# Interface mutations in a minibinder against a bacterial helix-turn-helix regulator

The binder covers a surface formed by several helices and adjoining loops of a bacterial helix-turn-helix transcriptional regulator, where nonpolar side chains lie among polar and charged ones. All structures and binding effects described here are predicted by computation, and none is measured.

Target sequence: MDAFEKVLGRVIAQRRKTVGMSQEAVAFRCKLHPTYISQLERGLKSPTIRVLRLIAEALDTSASELLMAAESEGANRPVDE

Starting minibinder, 72 residues: SFLSENLSDEELAEKFEEMLADEPNRPAYLDIDPSQLLAAVKAYLARNGLDPDKIAVSRAADFLREYEEANQ

This is the structural model for those sequences.
């Protein structure tokens, strides 16, 4: 449980940095609080699939791509693969 | 409910089967987290004689991709 959430949070943070967005910018697009994005990236919160899809959309990717990247951990390729 | 941690392996497998049969209008999986989705997929794969440790994440990702494409 906790290990997967940390890996997913790391993947989200890496994708966010790749697309050049701040945590505040992602939070604004998703209508979420920046603290929640920070906690999610640190693995302290577990998003629903609904929230994960909103975050993925803000990052120009999909929930399925974020899930696959979490399995690969550290690969972190852009969505268009 | 998936939010309860009381589900047996059989119940988890049945929940994923329900998600596979769910119409695009009310996908039950949106209100669970990825760990709960993966648990349901793993139980489903094991019940069907497949190795969950090898393919659970890819199967869950395929499920999410298929739903997103159907709801474009």
């Amino acid at each position: 449980m906790d290990a997967f959430e940390k890996v997913l949070g790391r993947v989200i943070a890496q994708r966010r940095k790749t697309v050049g967005m701040s945590q505040e910018a992602v939070a604004f697009r998703c209508k979420l609080h920046p603290t929640y994005i920070s906690q999610l990236e640190r693995g302290l919160k577990s998003p629903t699939i609904r929230v994960l899809r909103l975050i993925a959309e803000a990052l120009d990717t999909s929930a399925s791509e974020l899930l696959m990247a979490a399995e690969s951990e550290g690969a972190n390729r852009p969505v268009d693969e | 409910s998936f939010l309860s941690e009381n589900l047996s392996d059989e119940e988890l497998a049945e929940k994923f089967e329900e998600m596979l049969a769910d119409e695009p209008n009310r996908p039950a999986y949106l209100d669970i987290d990825p760990s709960q989705l993966l648990a349901a997929v793993k139980a489903y794969l094991a019940r069907n004689g497949l190795d969950p440790d090898k393919i659970a994440v890819s199967r869950a990702a395929d499920f999410l991709r298929e739903y997103e494409e159907a709801n474009q």

Each variant is made from, and compared with, the best design so far, called the incumbent. Mutations always refer to the binder.

## The approach to the target's Ser46 loop

D33T is predicted to be beneficial. The binder's loop residue Asp33 hydrogen-bonds to target Ser46 but lies near another negative charge, target Glu5. Threonine only brushes these residues, while binder Ser35 gains a backbone hydrogen bond to Glu5. Relief of charge repulsion plausibly outweighs the lost bond, and D33T is carried forward.

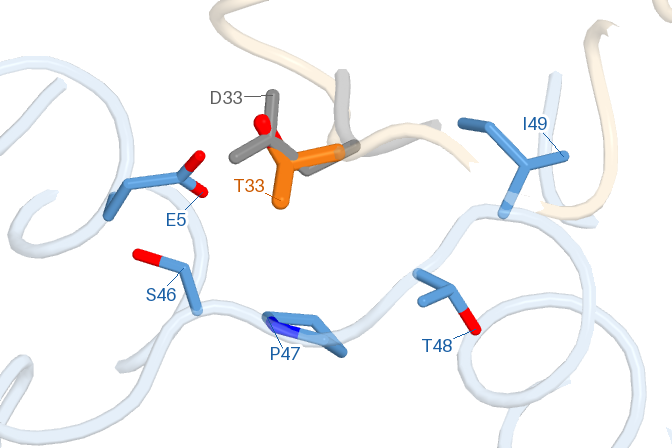
D33T is shown beside target Glu5 and Ser46 to Ile49, with the old side chain gray, the new one orange and target residues blue. Only one of the repeated predictions is pictured each time, with dashes for its possible hydrogen bonds; the discussion ignores those that don't recur across predictions.

## The nonpolar patch and its Glu71 edge

With A60F, predicted affinity falls sharply. Ala60, in binder helix 4, makes marginal contact with target Leu67, and the phenylalanine variant cannot be placed reliably on the target. There may be no room for an aromatic ring here, and alanine stays.

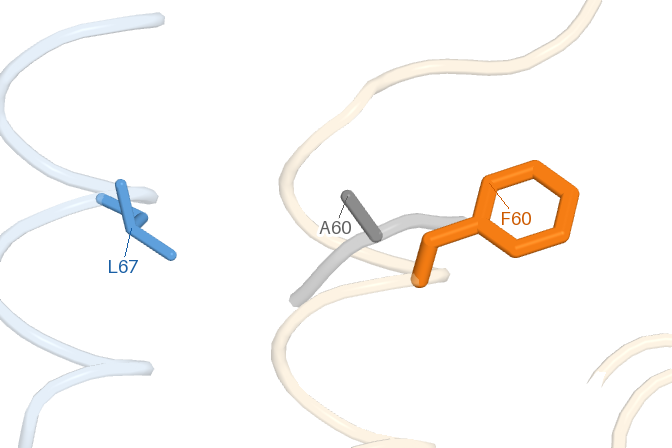
A60F is shown with target Leu67.

With P34I, predicted affinity rises sharply. Pro34, in binder helix 3, rests against target Phe4, Leu8 and Ile49. Isoleucine instead meets target Pro47, Ile49 and Leu52 and forms a main-chain hydrogen bond with Pro47. Neighboring binder Ser35 trades its bonds to target Glu5 for a backbone bond to target Ser46. Proline lacks an amide hydrogen, so the gain may reflect a new backbone donor as well as a better nonpolar fit. This variant becomes the incumbent.

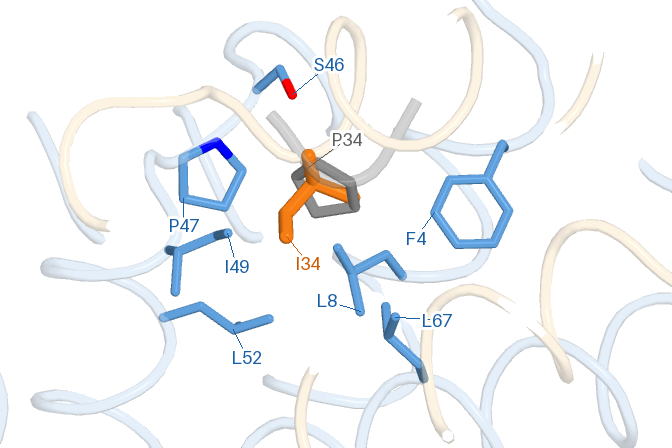
P34I is shown among target Phe4, Leu8, Pro47, Ile49 and Leu52.

I55G is predicted to be neutral and is not kept. Ile55, in binder helix 4, has no persistent target contact, and glycine only grazes target Glu71. Binder Ser58 loses its packing against target Met68 at no evident cost.

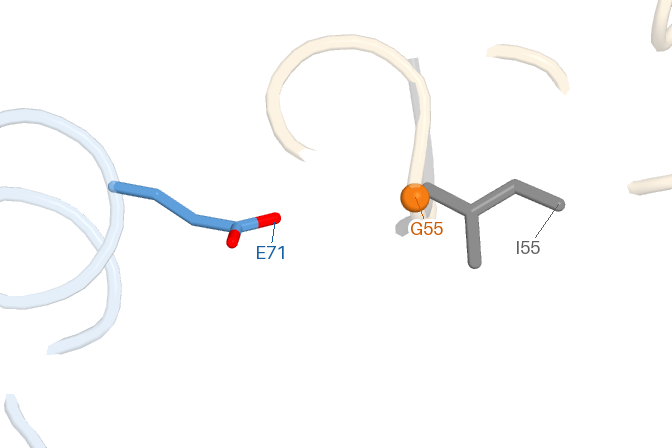
I55G is shown with target Glu71.

K54N leaves predicted binding essentially unchanged. Lysine and asparagine at this helix 4 position both scarcely reach target Glu71, suggesting that the positive charge contributes little. The incumbent stands.

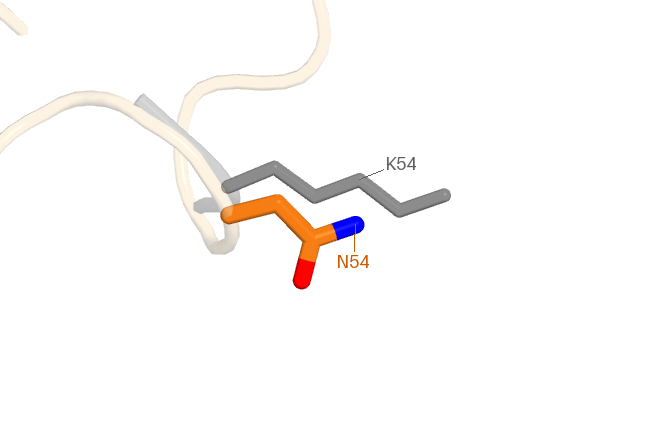
K54N is shown with no target residue near enough to draw.

## Contacts around target Ile49, Arg53 and Ser64

Together, I32P, A61E and L64Y are expected to hurt severely. In the incumbent, loop residue Ile32 shares a backbone hydrogen bond with target Ile49. On binder helix 4, Ala61 sits against target Ser64, Leu67 and Met68, and Leu64 against target Ile49, Ala63, Ser64 and Leu67. The variant has no dependable modelled placement. Proline removes a backbone donor, glutamate brings charge to a largely nonpolar site, and tyrosine adds bulk. Any of these could be responsible, and none is retained.

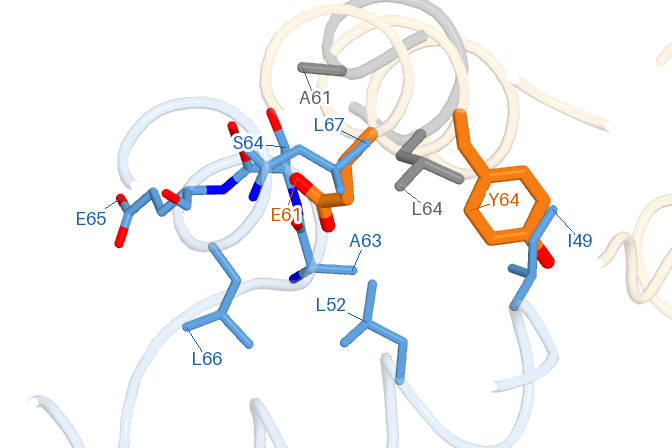
L64Y and A61E are overlaid on the earlier design's pose, near target Ile49, Ala63, Ser64 and Leu67.

E68W is about as likely to bind as the incumbent, by the model. Glu68, in binder helix 4, forms a salt bridge with target Arg53, which tryptophan replaces with packing and a backbone hydrogen bond. Binder Glu69 gains bonds to the target backbone, while binder Ala61 and Leu64 lose contacts with target Ser64. These and other shifts may cancel, and glutamate stays.

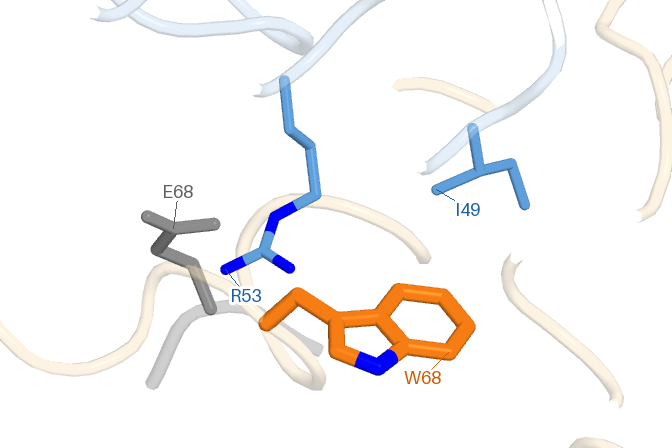
E68W is shown with target Ile49 and Arg53.

The combination of N25P, L30G and I55Q is expected to help. Binder positions 25, in a loop, and 55 make no lasting target contact before or after. In helix 2, Gly30 gives up leucine's packing against target Arg50 and Arg53 but keeps the main-chain hydrogen bonds to target Ile49 and Arg50. Binder Thr33, Ile34 and Tyr67 gain packing against target Thr48, Leu67 and Ile49, respectively, while binder Ser58 and Ala61 lose some contacts. Glycine may let this segment settle differently, but its effect is not isolated. All three mutations are carried forward.

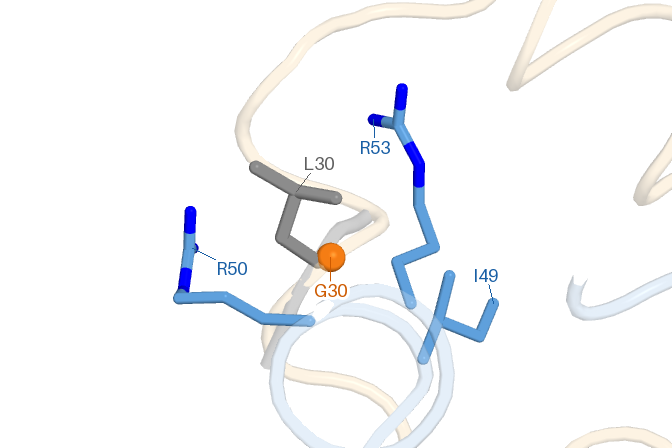
L30G is shown with target Ile49, Arg50 and Arg53.

## Binder helices 3 and 4

Predicted binding is unchanged by E23P, L50R and V57I together. The binder's loop positions 23 and 50 have no stable target contact in either form. In helix 4, Ile57 lies against target Phe4, Leu67 and Glu71 just as valine does, consistent with a conservative exchange. The set is not adopted.

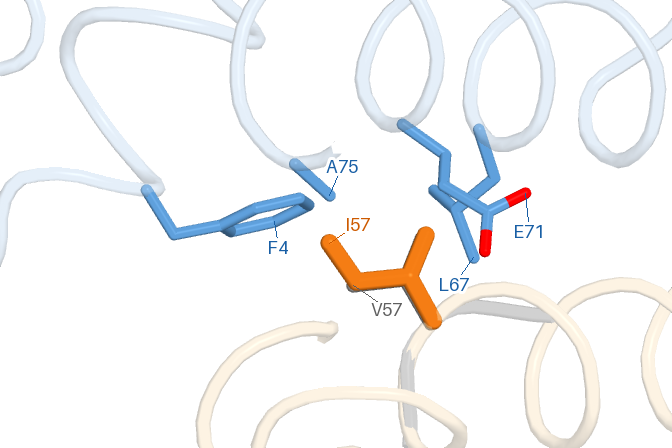
V57I is shown with target Phe4, Leu67, Glu71 and Ala75.

For S35V, in helix 3, the prediction is neutral. Valine preserves the backbone hydrogen bond to target Ser46 and adds packing against that residue and target Glu5. The serine hydroxyl appears dispensable, but the extra contact with polar neighbors brings no evident advantage, so serine remains.

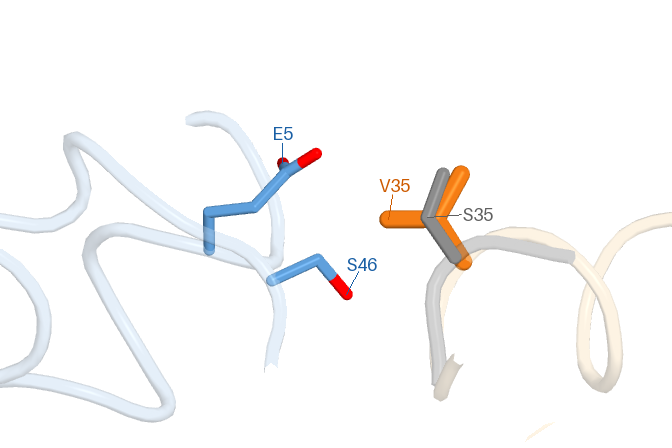
S35V is shown with target Glu5 and Ser46.

E68G is expected neither to help nor to hurt. In the current incumbent, Glu68 lies against target Arg53 and Ala63 and hydrogen-bonds to target Ala63 and Ser64. Glycine offers only a backbone bond to Arg53. The contacts do not explain why this loss is tolerated, although the tryptophan variant also points to a permissive position. Glutamate is kept.

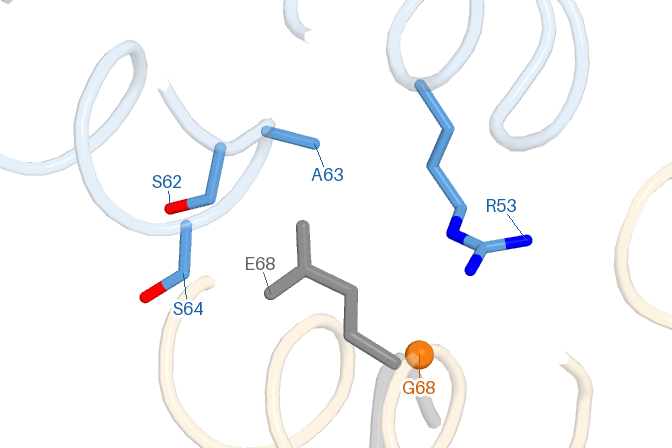
E68G is shown with target Arg53, Ser62, Ala63 and Ser64.

Predicted affinity holds steady with A61T. Binder Ala61 contacts target Leu67 and Met68, whereas threonine leans against target Ser64. The site seems able to accommodate a slightly larger, polar side chain without profiting from it, and the incumbent stands.

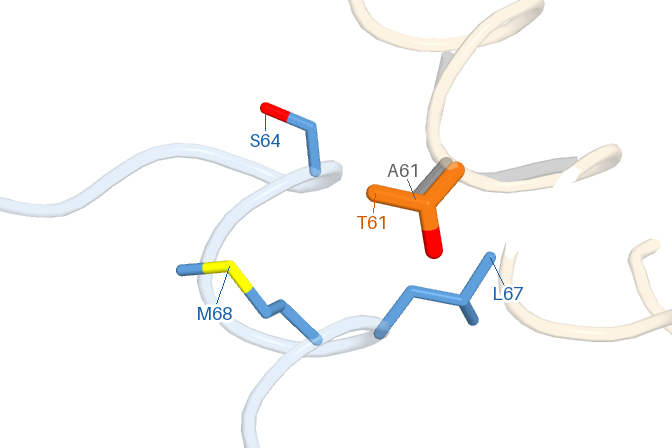
A61T is shown with target Ser64, Leu67 and Met68.

Y67F, in helix 4, is predicted to be neutral and is set aside. Both rings rest on target Ile49 and Arg53, which suggests that this contact does not need the tyrosine hydroxyl.

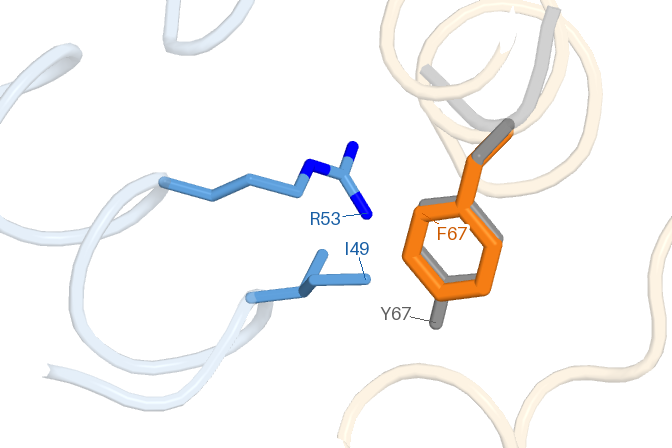
Y67F is shown with target Ile49 and Arg53.

## The binder's central loop and the interface rim

T33N makes no appreciable difference to predicted binding. Binder Thr33 packs against target Thr48, while asparagine turns to target Ser46, touching it and forming hydrogen bonds. Threonine is retained, but the similar standing of these uncharged residues supports the inference that aspartate's charge is the liability here.

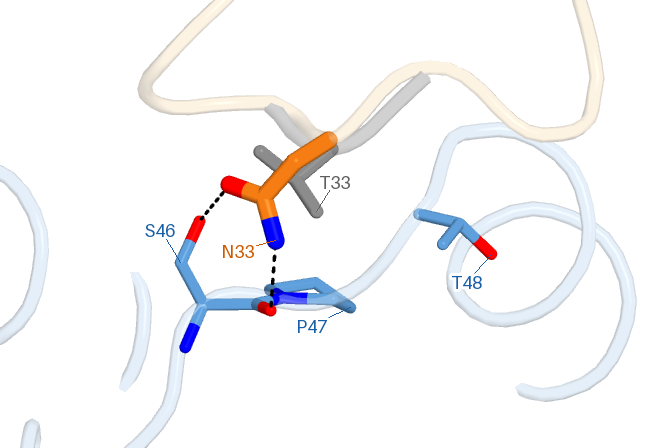
T33N is shown with target Ser46, Pro47 and Thr48.

With I32L, predicted affinity stays level. The main-chain hydrogen bond to target Ile49 persists, as expected for a bond that either residue can supply, although binder Thr33 loses its packing against target Thr48. Isoleucine remains.

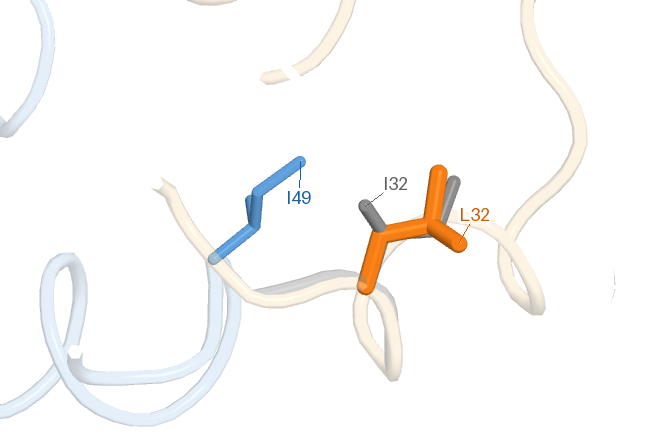
I32L is shown with target Ile49.

A variant carrying T33S, I34K and K54R is far less likely to bind, by the model, and is discarded. No trustworthy complex is obtained, so its contacts are unknown. In the incumbent, Thr33 meets target Thr48, Lys54 hardly reaches target Glu71, and Ile34 nestles among target Pro47, Ile49, Leu52 and Leu67. Placing a charged lysine in that nonpolar cluster is the likeliest cause, though the two milder mutations cannot be excluded.

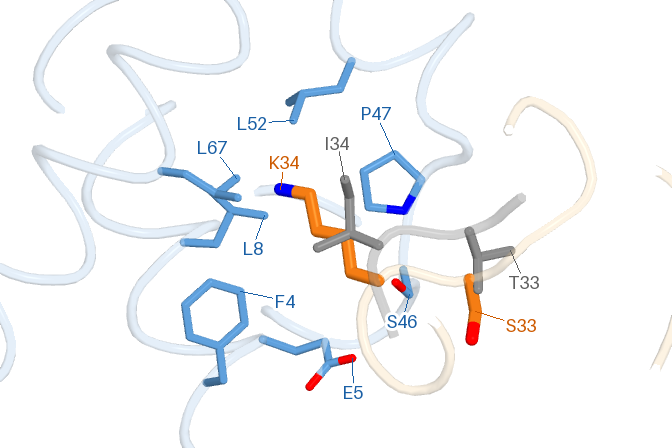
I34K and T33S are overlaid on the earlier design's pose, near target Phe4, Leu8, Pro47, Leu52 and Leu67.

D22E, Q55G and R65K together are predicted to be neutral and are not adopted. Binder loop position 22 makes no consistent target contact, and Gly55 gains only a glancing one with target Glu71. In helix 4, Arg65 skims target Ser64 and Met68, and lysine skims only Ser64. A new backbone hydrogen bond from binder Ser58 to target Glu71 brings no apparent benefit.

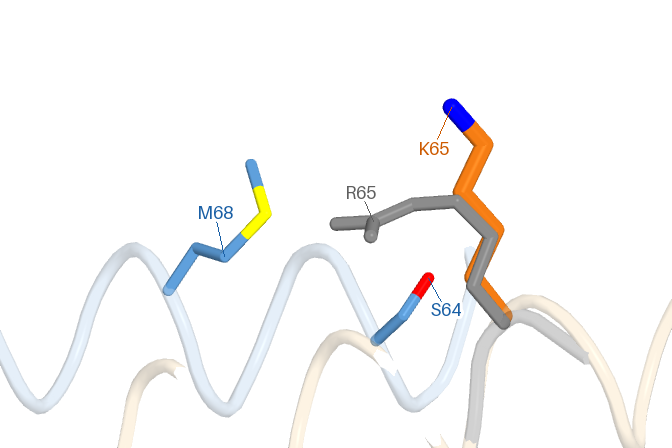
R65K is shown with target Ser64 and Met68.

## The interface as a whole

The best design of the series carries N25P, L30G, D33T, P34I and I55Q. Its predicted binding is greatly improved over the start, and its interface is modelled with confidence.

Final sequence: SFLSENLSDEELAEKFEEMLADEPPRPAYGDITISQLLAAVKAYLARNGLDPDKQAVSRAADFLREYEEANQ

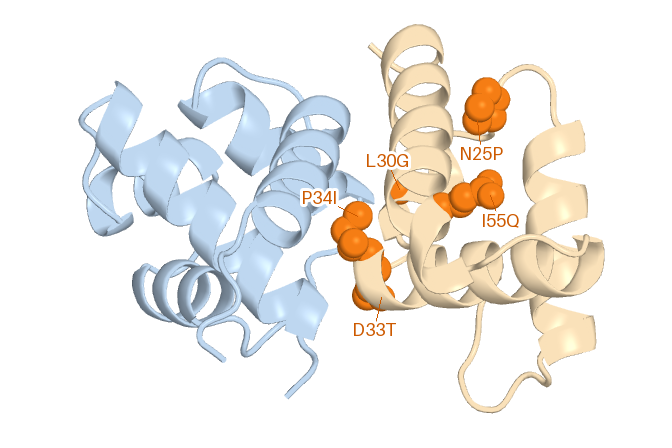
The final complex is shown with the target pale blue, the binder pale orange and side chains that differ from the start as orange spheres.

The predictions favor a binder whose backbone, at positions 30, 32, 34 and 35, hydrogen-bonds along the target's Ser46 to Arg50 stretch. The clearest preference is at binder position 34, where isoleucine supplies both a backbone donor and a nonpolar side chain for target Pro47, Ile49, Leu52 and Leu67. Position 33 is better uncharged, as threonine or asparagine, than acidic near target Glu5. Glycine suits position 30, at least alongside N25P and I55Q. Binder Asp31 pairs with target Arg50 and binder Leu38 covers target Phe4, though neither is varied here.

On binder helix 4, the predictions favor a mostly nonpolar face: valine or isoleucine at 57, small residues at 60 and 61, leucine at 64 and an aromatic ring at 67. Positions 35, 54, 55 and 68 tolerate the replacements tried. The model argues against a bulky ring at 60 and, less certainly because the evidence comes from combined mutations, against charge at 34 or 61, proline at 32 and tyrosine at 64.